Side-chain swaps in a minibinder against a Flavobacterium YopX domain-containing protein

Target, the YopX protein domain-containing protein from Flavobacterium: MSKSFTSKRKFRVWIYTPSHKTLIIRSEKQYHDVDYYVAKYDDPEITIDLEFTGVNFISVPEYFNEITIKKIGDKFIFNDNENWFVEAFSCVVGKSNWNYNQDVFSGLKYNDSIVIK

Starting minibinder, 92 residues: SNDDDEESNRQLISFINKLIAEIEKNGSVDNSTLQKLFEYMLRTGAAFENKAAREAAIRFLDAVKSSGIKFTPELEEAMAEFEAELKAALAQ

Predicted starting complex, target first:
Amino acid sequence: MSKSFTSKRKFRVWIYTPSHKTLIIRSEKQYHDVDYYVAKYDDPEITIDLEFTGVNFISVPEYFNEITIKKIGDKFIFNDNENWFVEAFSCVVGKSNWNYNQDVFSGLKYNDSIVIK
Amino acid sequence: SNDDDEESNRQLISFINKLIAEIEKNGSVDNSTLQKLFEYMLRTGAAFENKAAREAAIRFLDAVKSSGIKFTPELEEAMAEFEAELKAALAQ
């Protein structure tokens, strides 16, 4: 049984780089992705990145009002919807204080991260 | 759970084997992919918990080092950190 990640924050496809086979789905630290009511218990001053590595296939909408991600086989299934998945080797949930022009390709490290297994 | 860990280890070994095969066939794999696999193994400890995963990780490290691939500084750092941790674990 794989771990899951659940968040009430809004997430959007941020970038996909086919040369690196990397997909980032991001929730910005600005209040645009953390609603007023969510901010009471989810720190709006952090950015959360879902970093998929070894990406082979992407079948997700550009935007999520909330997410639950779990790994089943080699797929990361979103919101218990079998049609919403990323086929990849790994997914890292990275928390940072990055601003909009910073990402994992900037040579920066997350402040905190977990691997979805 | 041990069952989840065993499945993750099989997936890791399979991915490692795919990357080694790609290096052997094409002479290269993207630096970022290599870097992230070393980082994955560091974060999870997978290569130290399972003999088969450890053997695959050693083969992976050797394949990357012998590949002729030009490394970014970030890949070099991840490789060096992984190799150091592996050597420390084997010394125990």
């Amino acid at each position: 049984m794989s771990k899951s990640f659940t968040s009430k924050r809004k997430f959007r496809v941020w970038i996909y780089t086919p040369s690196h086979k990397t997909l980032i789905i991001r929730s910005e630290k600005q209040y645009h992705d953390v609603d007023y009511y969510v901010a009471k218990y989810d720190d709006p001053e952090i950015t959360i990145d879902l970093e998929f590595t070894g990406v082979n296939f992407i079948s997700v909408p550009e935007y999520f009002n909330e997410i639950t991600i779990k790994k089943i086989g080699d797929k990361f299934i979103f919101n218990d919807n079998e049609n919403w998945f990323v086929e990849a080797f790994s997914c890292v949930v990275g928390k940072s204080n990055w601003n909009y022009n910073q990402d994992v390709f900037s040579g920066l490290k997350y402040n905190d991260s977990i691997v979805i297994k | 759970s041990n069952d989840d860990d065993e499945e993750s280890n099989r997936q890791l070994i399979s991915f490692i084997n795919k990357l080694i095969a790609e290096i052997e066939k094409n002479g290269s794999v993207d630096n970022s992919t290599l870097q992230k696999l070393f980082e994955y193994m560091l974060r999870t400890g997978a290569a130290f918990e399972n003999k088969a995963a450890r053997e695959a990780a050693i083969r992976f490290l050797d394949a990357v080092k012998s590949s002729g691939i030009k490394f970014t500084p970030e890949l070099e750092e991840a490789m060096a950190e992984f190799e150091a941790e592996l050597k420390a674990a084997l010394a125990q």

All structures and binding outcomes described here were computed, and none was measured experimentally.

The modelled site lay mostly on the target's strands. Binder L12 and F15 of helix 1, with L37 and Y40 of helix 2, gathered around target F89, while binder R43 and T44 rested against target V115. Polar contacts surrounded this nonpolar patch, linking binder Q11, D30, K36 and E77 to target K71, H20, E51 and K109, respectively. Each variant was made from, and compared with, the best design up to that point, called the parent sequence.

The first variant changed D to M at position 4 in helix 1, where the aspartate had no consistent contact with the target. The swap was expected to lower affinity and was not kept. The binder could no longer be placed reliably on the target, and the starting contacts did not explain why.

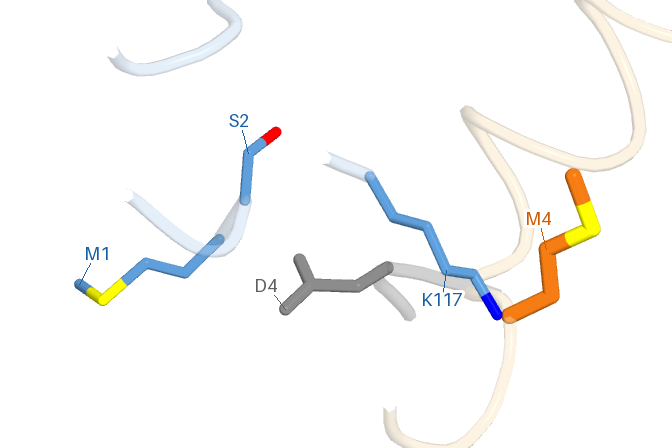
D to M at position 4, overlaid on the parent's pose near target M1, S2 and K117, with the old side chain in gray, the new one in orange and target residues in blue. Each close-up shows one of several predicted models, with close polar atoms joined by dashes; the discussion ignores those that don't recur across predictions.

Q to I at position 11 replaced a helix 1 glutamine that hydrogen-bonded to target K71 and the backbone of target G73. The predicted outcome was a loss of binding. No dependable bound arrangement emerged, plausibly because the hydrocarbon side chain of isoleucine could supply neither hydrogen bond.

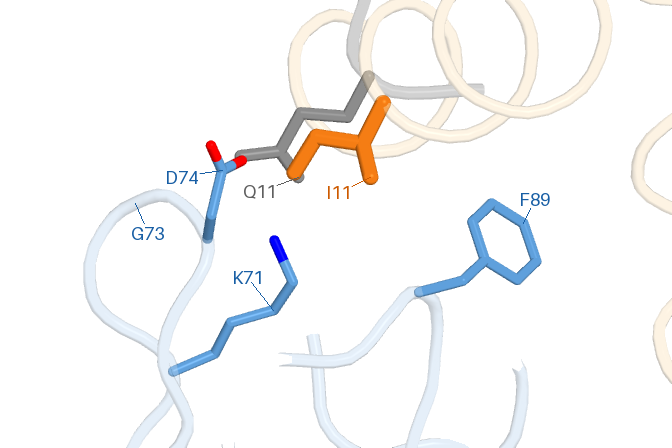
Q to I at position 11, with target K71, G73, D74 and F89.

D to P at position 30 altered the loop before helix 2, where the aspartate lay against target H20 and hydrogen-bonded to it. The computed effect on binding was unfavorable. The binder's placement became uncertain. Proline has no polar side-chain group and restricts the backbone, and either property could have disturbed this loop.

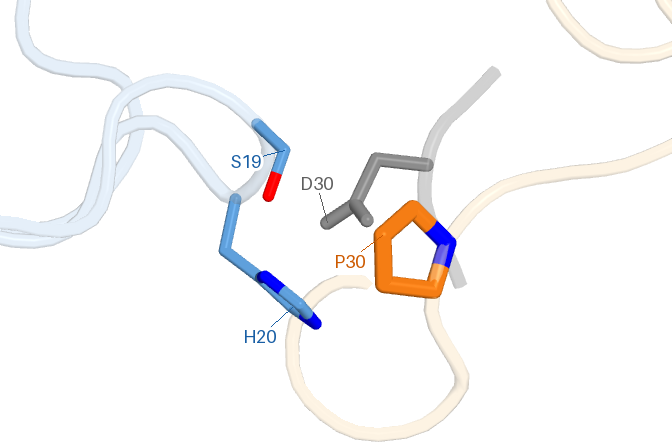
D to P at position 30, with target S19 and H20.

D to T at position 30 exchanged the same partner of target H20 for a small hydroxyl-bearing residue. This variant was predicted to engage the target less strongly than the parent sequence did. It too lacked a well-defined binding mode. Polarity alone was apparently insufficient, perhaps because threonine branches close to the backbone and presents its oxygen differently.

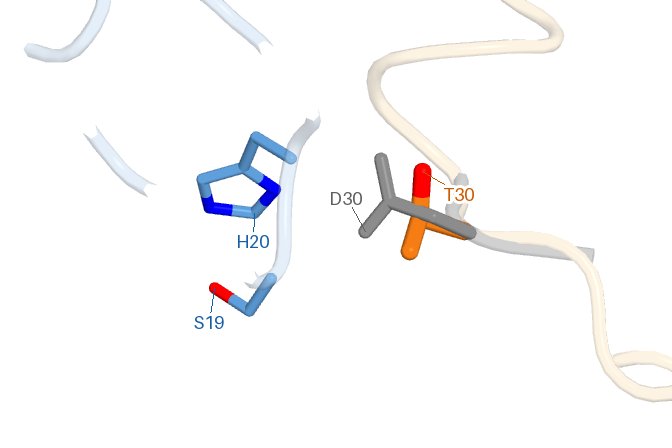
D to T at position 30, overlaid on the parent's pose beside target S19 and H20.

Y to F at position 40 removed the hydroxyl from a helix 2 ring that rested on target F89, S90 and V115. The swap was expected to reduce affinity. The complex could not be modelled with confidence. The hydroxyl may have suited the polar edge near target S90, although no hydrogen bond was seen that would account for the result.

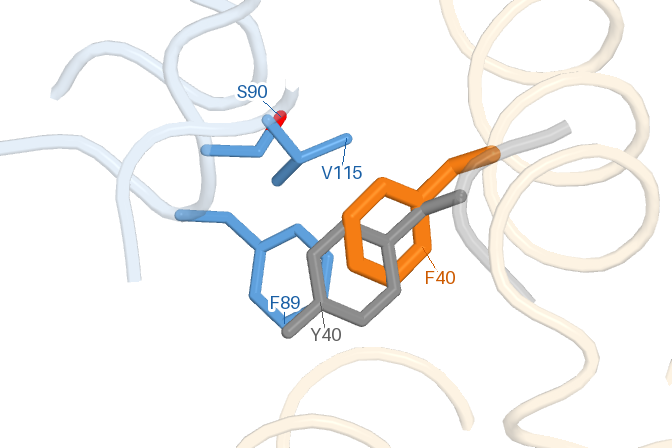
Y to F at position 40, with target F89, S90 and V115.

T to Q at position 33 lengthened a helix 2 residue that hydrogen-bonded to the backbone of target H20. The predicted outcome was a gain in binding, and this variant became the parent sequence. The glutamine lay against target K21, suggesting that its longer reach suited the gap. Elsewhere, binder F15 met target G54 and binder E74 formed a salt bridge with target K109, while binder L12 left target F89, so the whole binder may have settled slightly differently.

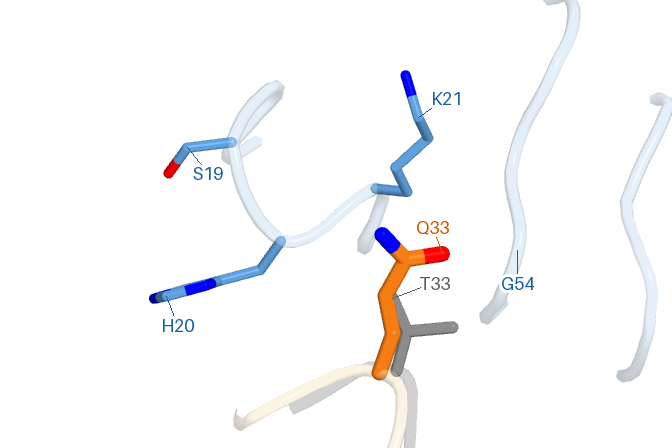
T to Q at position 33, with target S19, H20, K21 and G54.

Q to Y at position 11 put an aromatic ring in place of the amide that bonded to target K71 and G73. The computed effect on binding was strongly unfavorable. No reliable complex was obtained. Tyrosine can form hydrogen bonds, but its rigid ring probably could not put the hydroxyl where the amide had been.

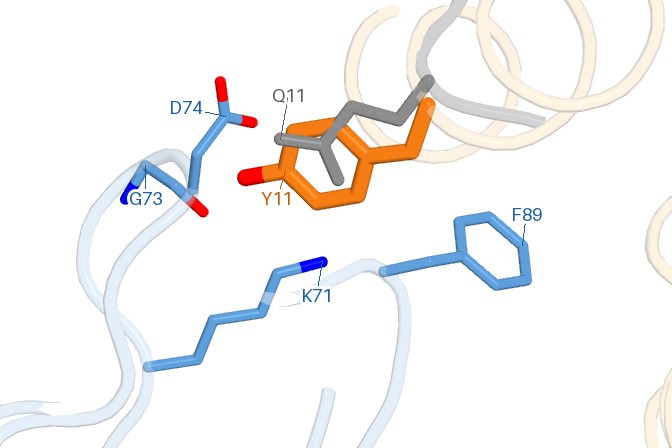
Q to Y at position 11, overlaid on the parent's pose near target K71, G73, D74 and F89.

Q to D at position 33 replaced the glutamine lying against target K21 with an acidic residue. The variant was predicted to bind far less strongly than the parent sequence. Its position on the target was unresolved, despite the possible attraction to the lysine. Aspartate, short like the original threonine, may have lacked the reach, and its charge could have been costly near the target's backbone carbonyls.

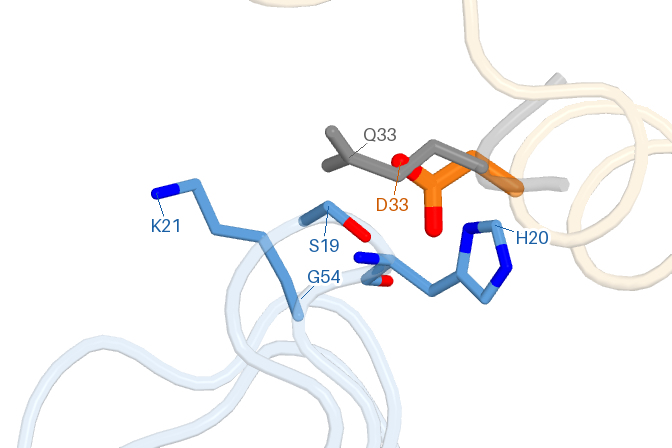
Q to D at position 33, overlaid on the parent's pose near target S19, H20, K21 and G54.

K to R at position 36 changed a helix 2 lysine that formed a salt bridge with target E51 and leaned on target T53. The swap was expected to lower affinity sharply. The binder had no trustworthy placement even though the positive charge remained, which suggested that the broad guanidinium group fitted this spot poorly.

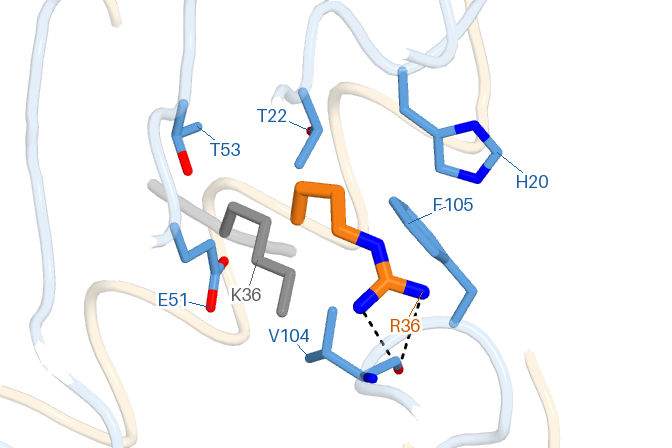
K to R at position 36, with target H20, T22, E51, T53 and F105.

Q to K at position 11 introduced a positive charge where glutamine bonded to target K71 and the G73 backbone. The predicted outcome was a large loss of binding. The bound arrangement was again uncertain. A charged lysine side chain cannot accept a hydrogen bond and would probably repel target K71. Together with isoleucine and tyrosine, it pointed to a need for the amide's geometry and bonding pattern.

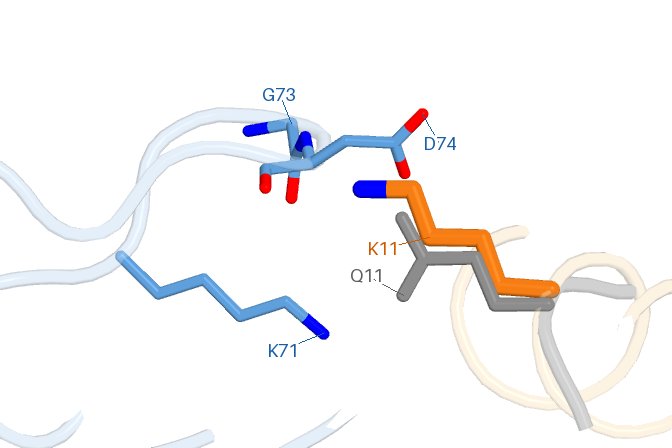
Q to K at position 11, overlaid on the parent's pose near target K71, G73 and D74.

The next variant combined D to W at position 4 with F to Y at position 15. The aspartate had no regular partner, and the phenylalanine sat against target G54 and F89. The computed effect on binding was favorable, and both swaps entered the parent sequence. The tryptophan rested on target K117, and the tyrosine kept the old ring's contacts. Binder Q33 also reached target H20, although binder E74 lost its salt bridge and binder K18 approached the like charge of target K21. Added packing may have outweighed these costs, but neither swap could be credited alone.

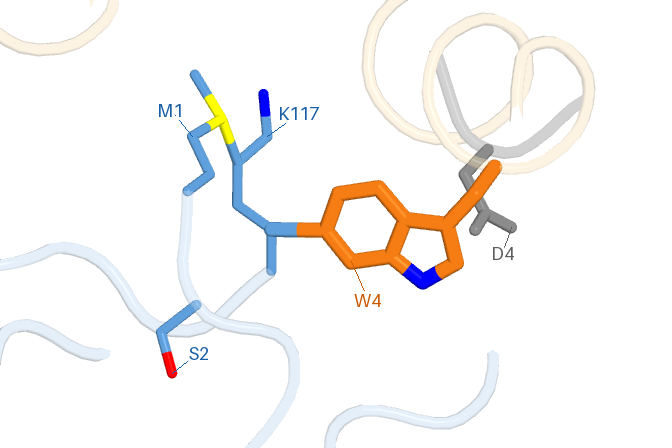
D to W at position 4, with target M1, S2 and K117.

W to A at position 4 removed the ring that rested on target K117. This variant was predicted to engage the target about as strongly as the parent sequence, which was retained. The alanine only grazed target S2, and binder K18 was no longer close to target K21. The tryptophan's packing therefore seemed to bring little net benefit.

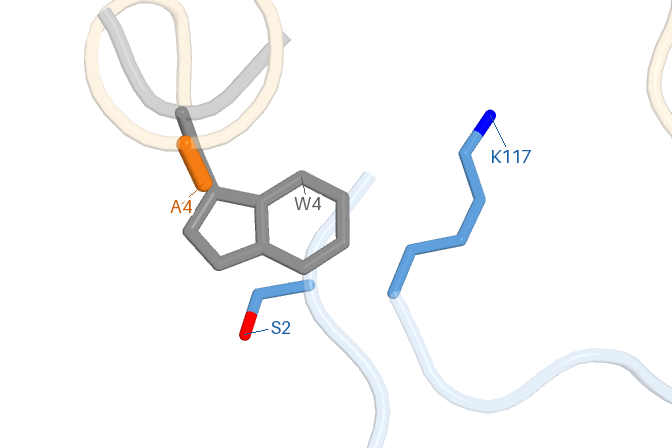
W to A at position 4, with target S2 and K117.

S to Y at position 32 enlarged a residue near the start of helix 2 that touched target H20. The swap was expected to raise affinity and was carried forward. The tyrosine lay against target H20, T22 and F105 and hydrogen-bonded to target E51, the partner of binder K36. The ring probably covered surface that serine could not reach, while delivering its hydroxyl to a good acceptor.

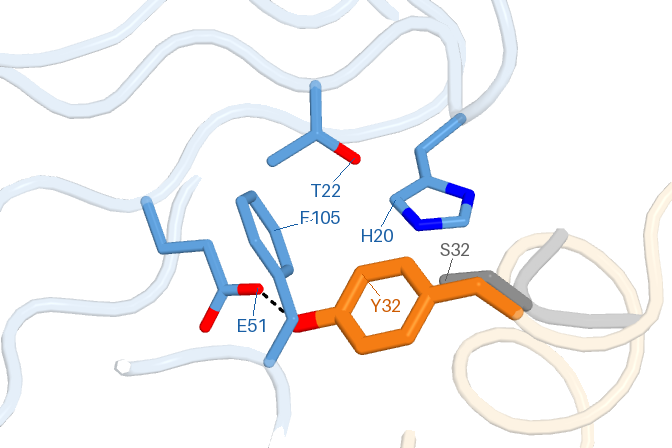
S to Y at position 32, with target H20, T22, E51 and F105.

Y to F at position 15 restored the starting residue where tyrosine contacted target G54 and F89. The predicted outcome was no real change in binding, and tyrosine stayed. Phenylalanine made the same contacts, so the hydroxyl appeared dispensable in this background. The source of the earlier joint gain at positions 4 and 15 remained unclear.

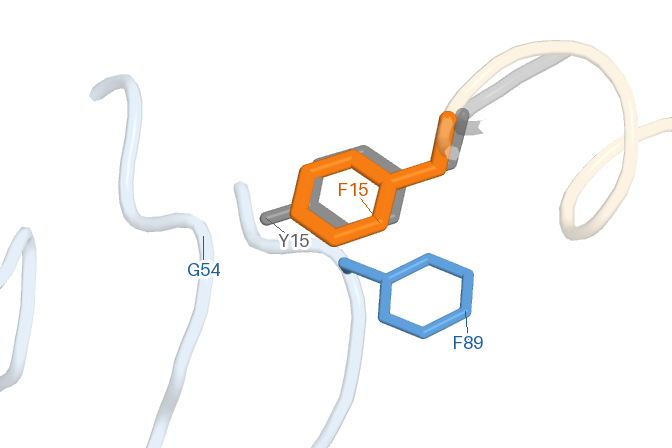
Y to F at position 15, with target G54 and F89.

T to L at position 44 placed a larger, nonpolar residue in helix 2 where threonine met target V115. The computed effect on binding was negligible, and threonine was retained. Leucine only brushed the valine, so its extra hydrocarbon apparently found no useful surface to cover.

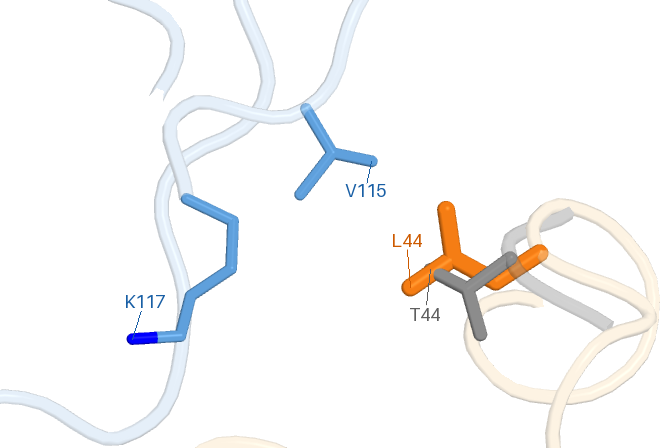
T to L at position 44, with target V115 and K117.

D to N at position 30 neutralized the loop residue that touched and hydrogen-bonded to target H20. The variant was predicted to bind about as strongly as the parent sequence and was not adopted. Asparagine nestled against target S19 and H20 without the hydrogen bond. Unlike proline and threonine, it preserves the shape of aspartate, which may have mattered more than charge. The improved parent might also simply have been more tolerant.

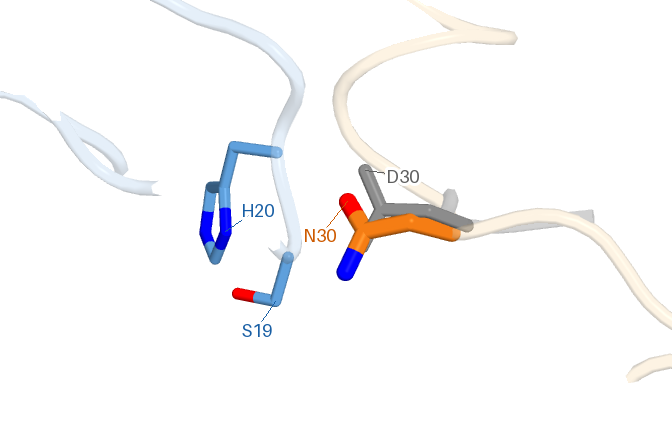
D to N at position 30, with target S19 and H20.

W to D at position 4 returned the starting residue to a site where tryptophan now lay against target M1 and K117. The swap was expected to increase affinity, and the variant became the parent sequence. The aspartate formed a salt bridge with target K3, which it had not done in the starting design. Charge pairing seemed to suit this lysine-rich edge better than bulk did, at least once the other swaps were present. A loose attraction might also explain the methionine result, although the earlier gain with tryptophan and Y15 showed that the acid was not indispensable.

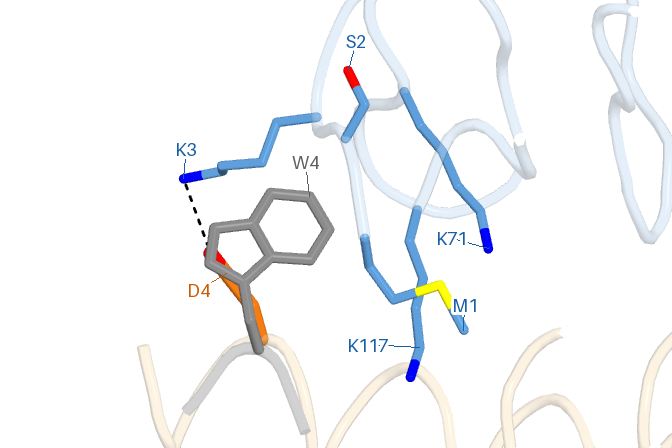
W to D at position 4, with target M1, S2, K3, K71 and K117.

D to Y at position 4 was paired with Y to F at position 40. The aspartate had bridged to target K3, and the tyrosine had covered target F89, S90 and V115. The predicted outcome was a loss of binding, and neither swap was kept. Binder Y4 lost the salt bridge and only skimmed target K117, whereas binder F40 kept the ring's contacts. The missing charge pair was a plausible cause, but phenylalanine at position 40 had also fared worse by itself, so the loss could not be assigned to either swap.

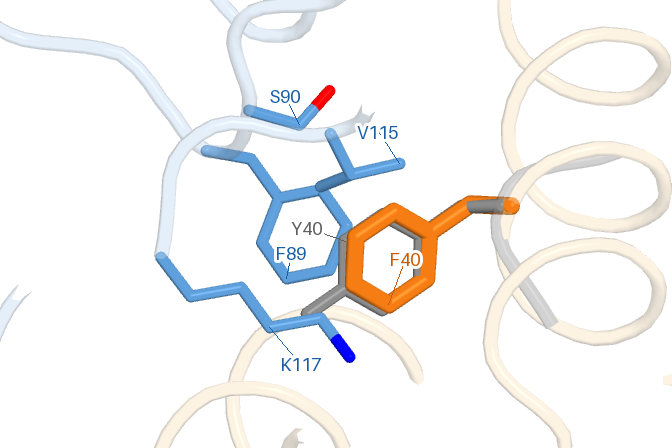
Y to F at position 40, with target F89, S90, V115 and K117.

The best design overall had this sequence: SNDDDEESNRQLISYINKLIAEIEKNGSVDNYQLQKLFEYMLRTGAAFENKAAREAAIRFLDAVKSSGIKFTPELEEAMAEFEAELKAALAQ

It differed from the start by F to Y at position 15, S to Y at position 32 and T to Q at position 33. It was predicted to bind far better than the starting design, and its interface was modelled with confidence.

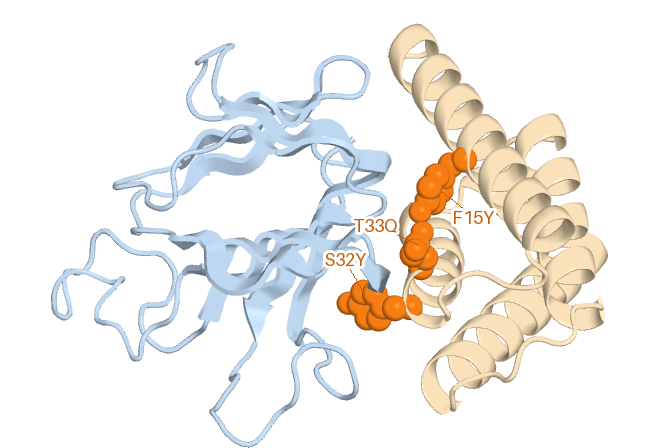
The final complex, with the target in pale blue, the binder in pale orange and the side chains that differ from the start as orange spheres.

Taken together, the predictions favored a nonpolar center bordered by closely fitted polar side chains. At the center, binder L12, L37, either tested aromatic ring at position 15 and a tyrosine at position 40 enclosed target F89. Binder R43 and T44 extended the contact over target V115, where leucine at position 44 added nothing. Around target H20, the preferred binder residues were aspartate or asparagine at position 30, tyrosine at 32 for both packing and a hydrogen bond to target E51, and glutamine at 33, which in the final model reached target K21 and the backbone of target S19. Lysine at position 36 paired with target E51, and glutamine at 11 bonded to target K71, G73 and D74. At the rim, binder D4 and E77 met target K3 and K109, although E77, like L12, L37 and R43, was never varied.

The predictions disfavored nonpolar, aromatic or positive replacements at binder position 11, proline or threonine at 30 and aspartate at 33, and they gave no lasting reward for bulk at position 4. They also argued against the seemingly conservative swaps to arginine at position 36 and phenylalanine at position 40, where keeping the charge or the ring was not enough.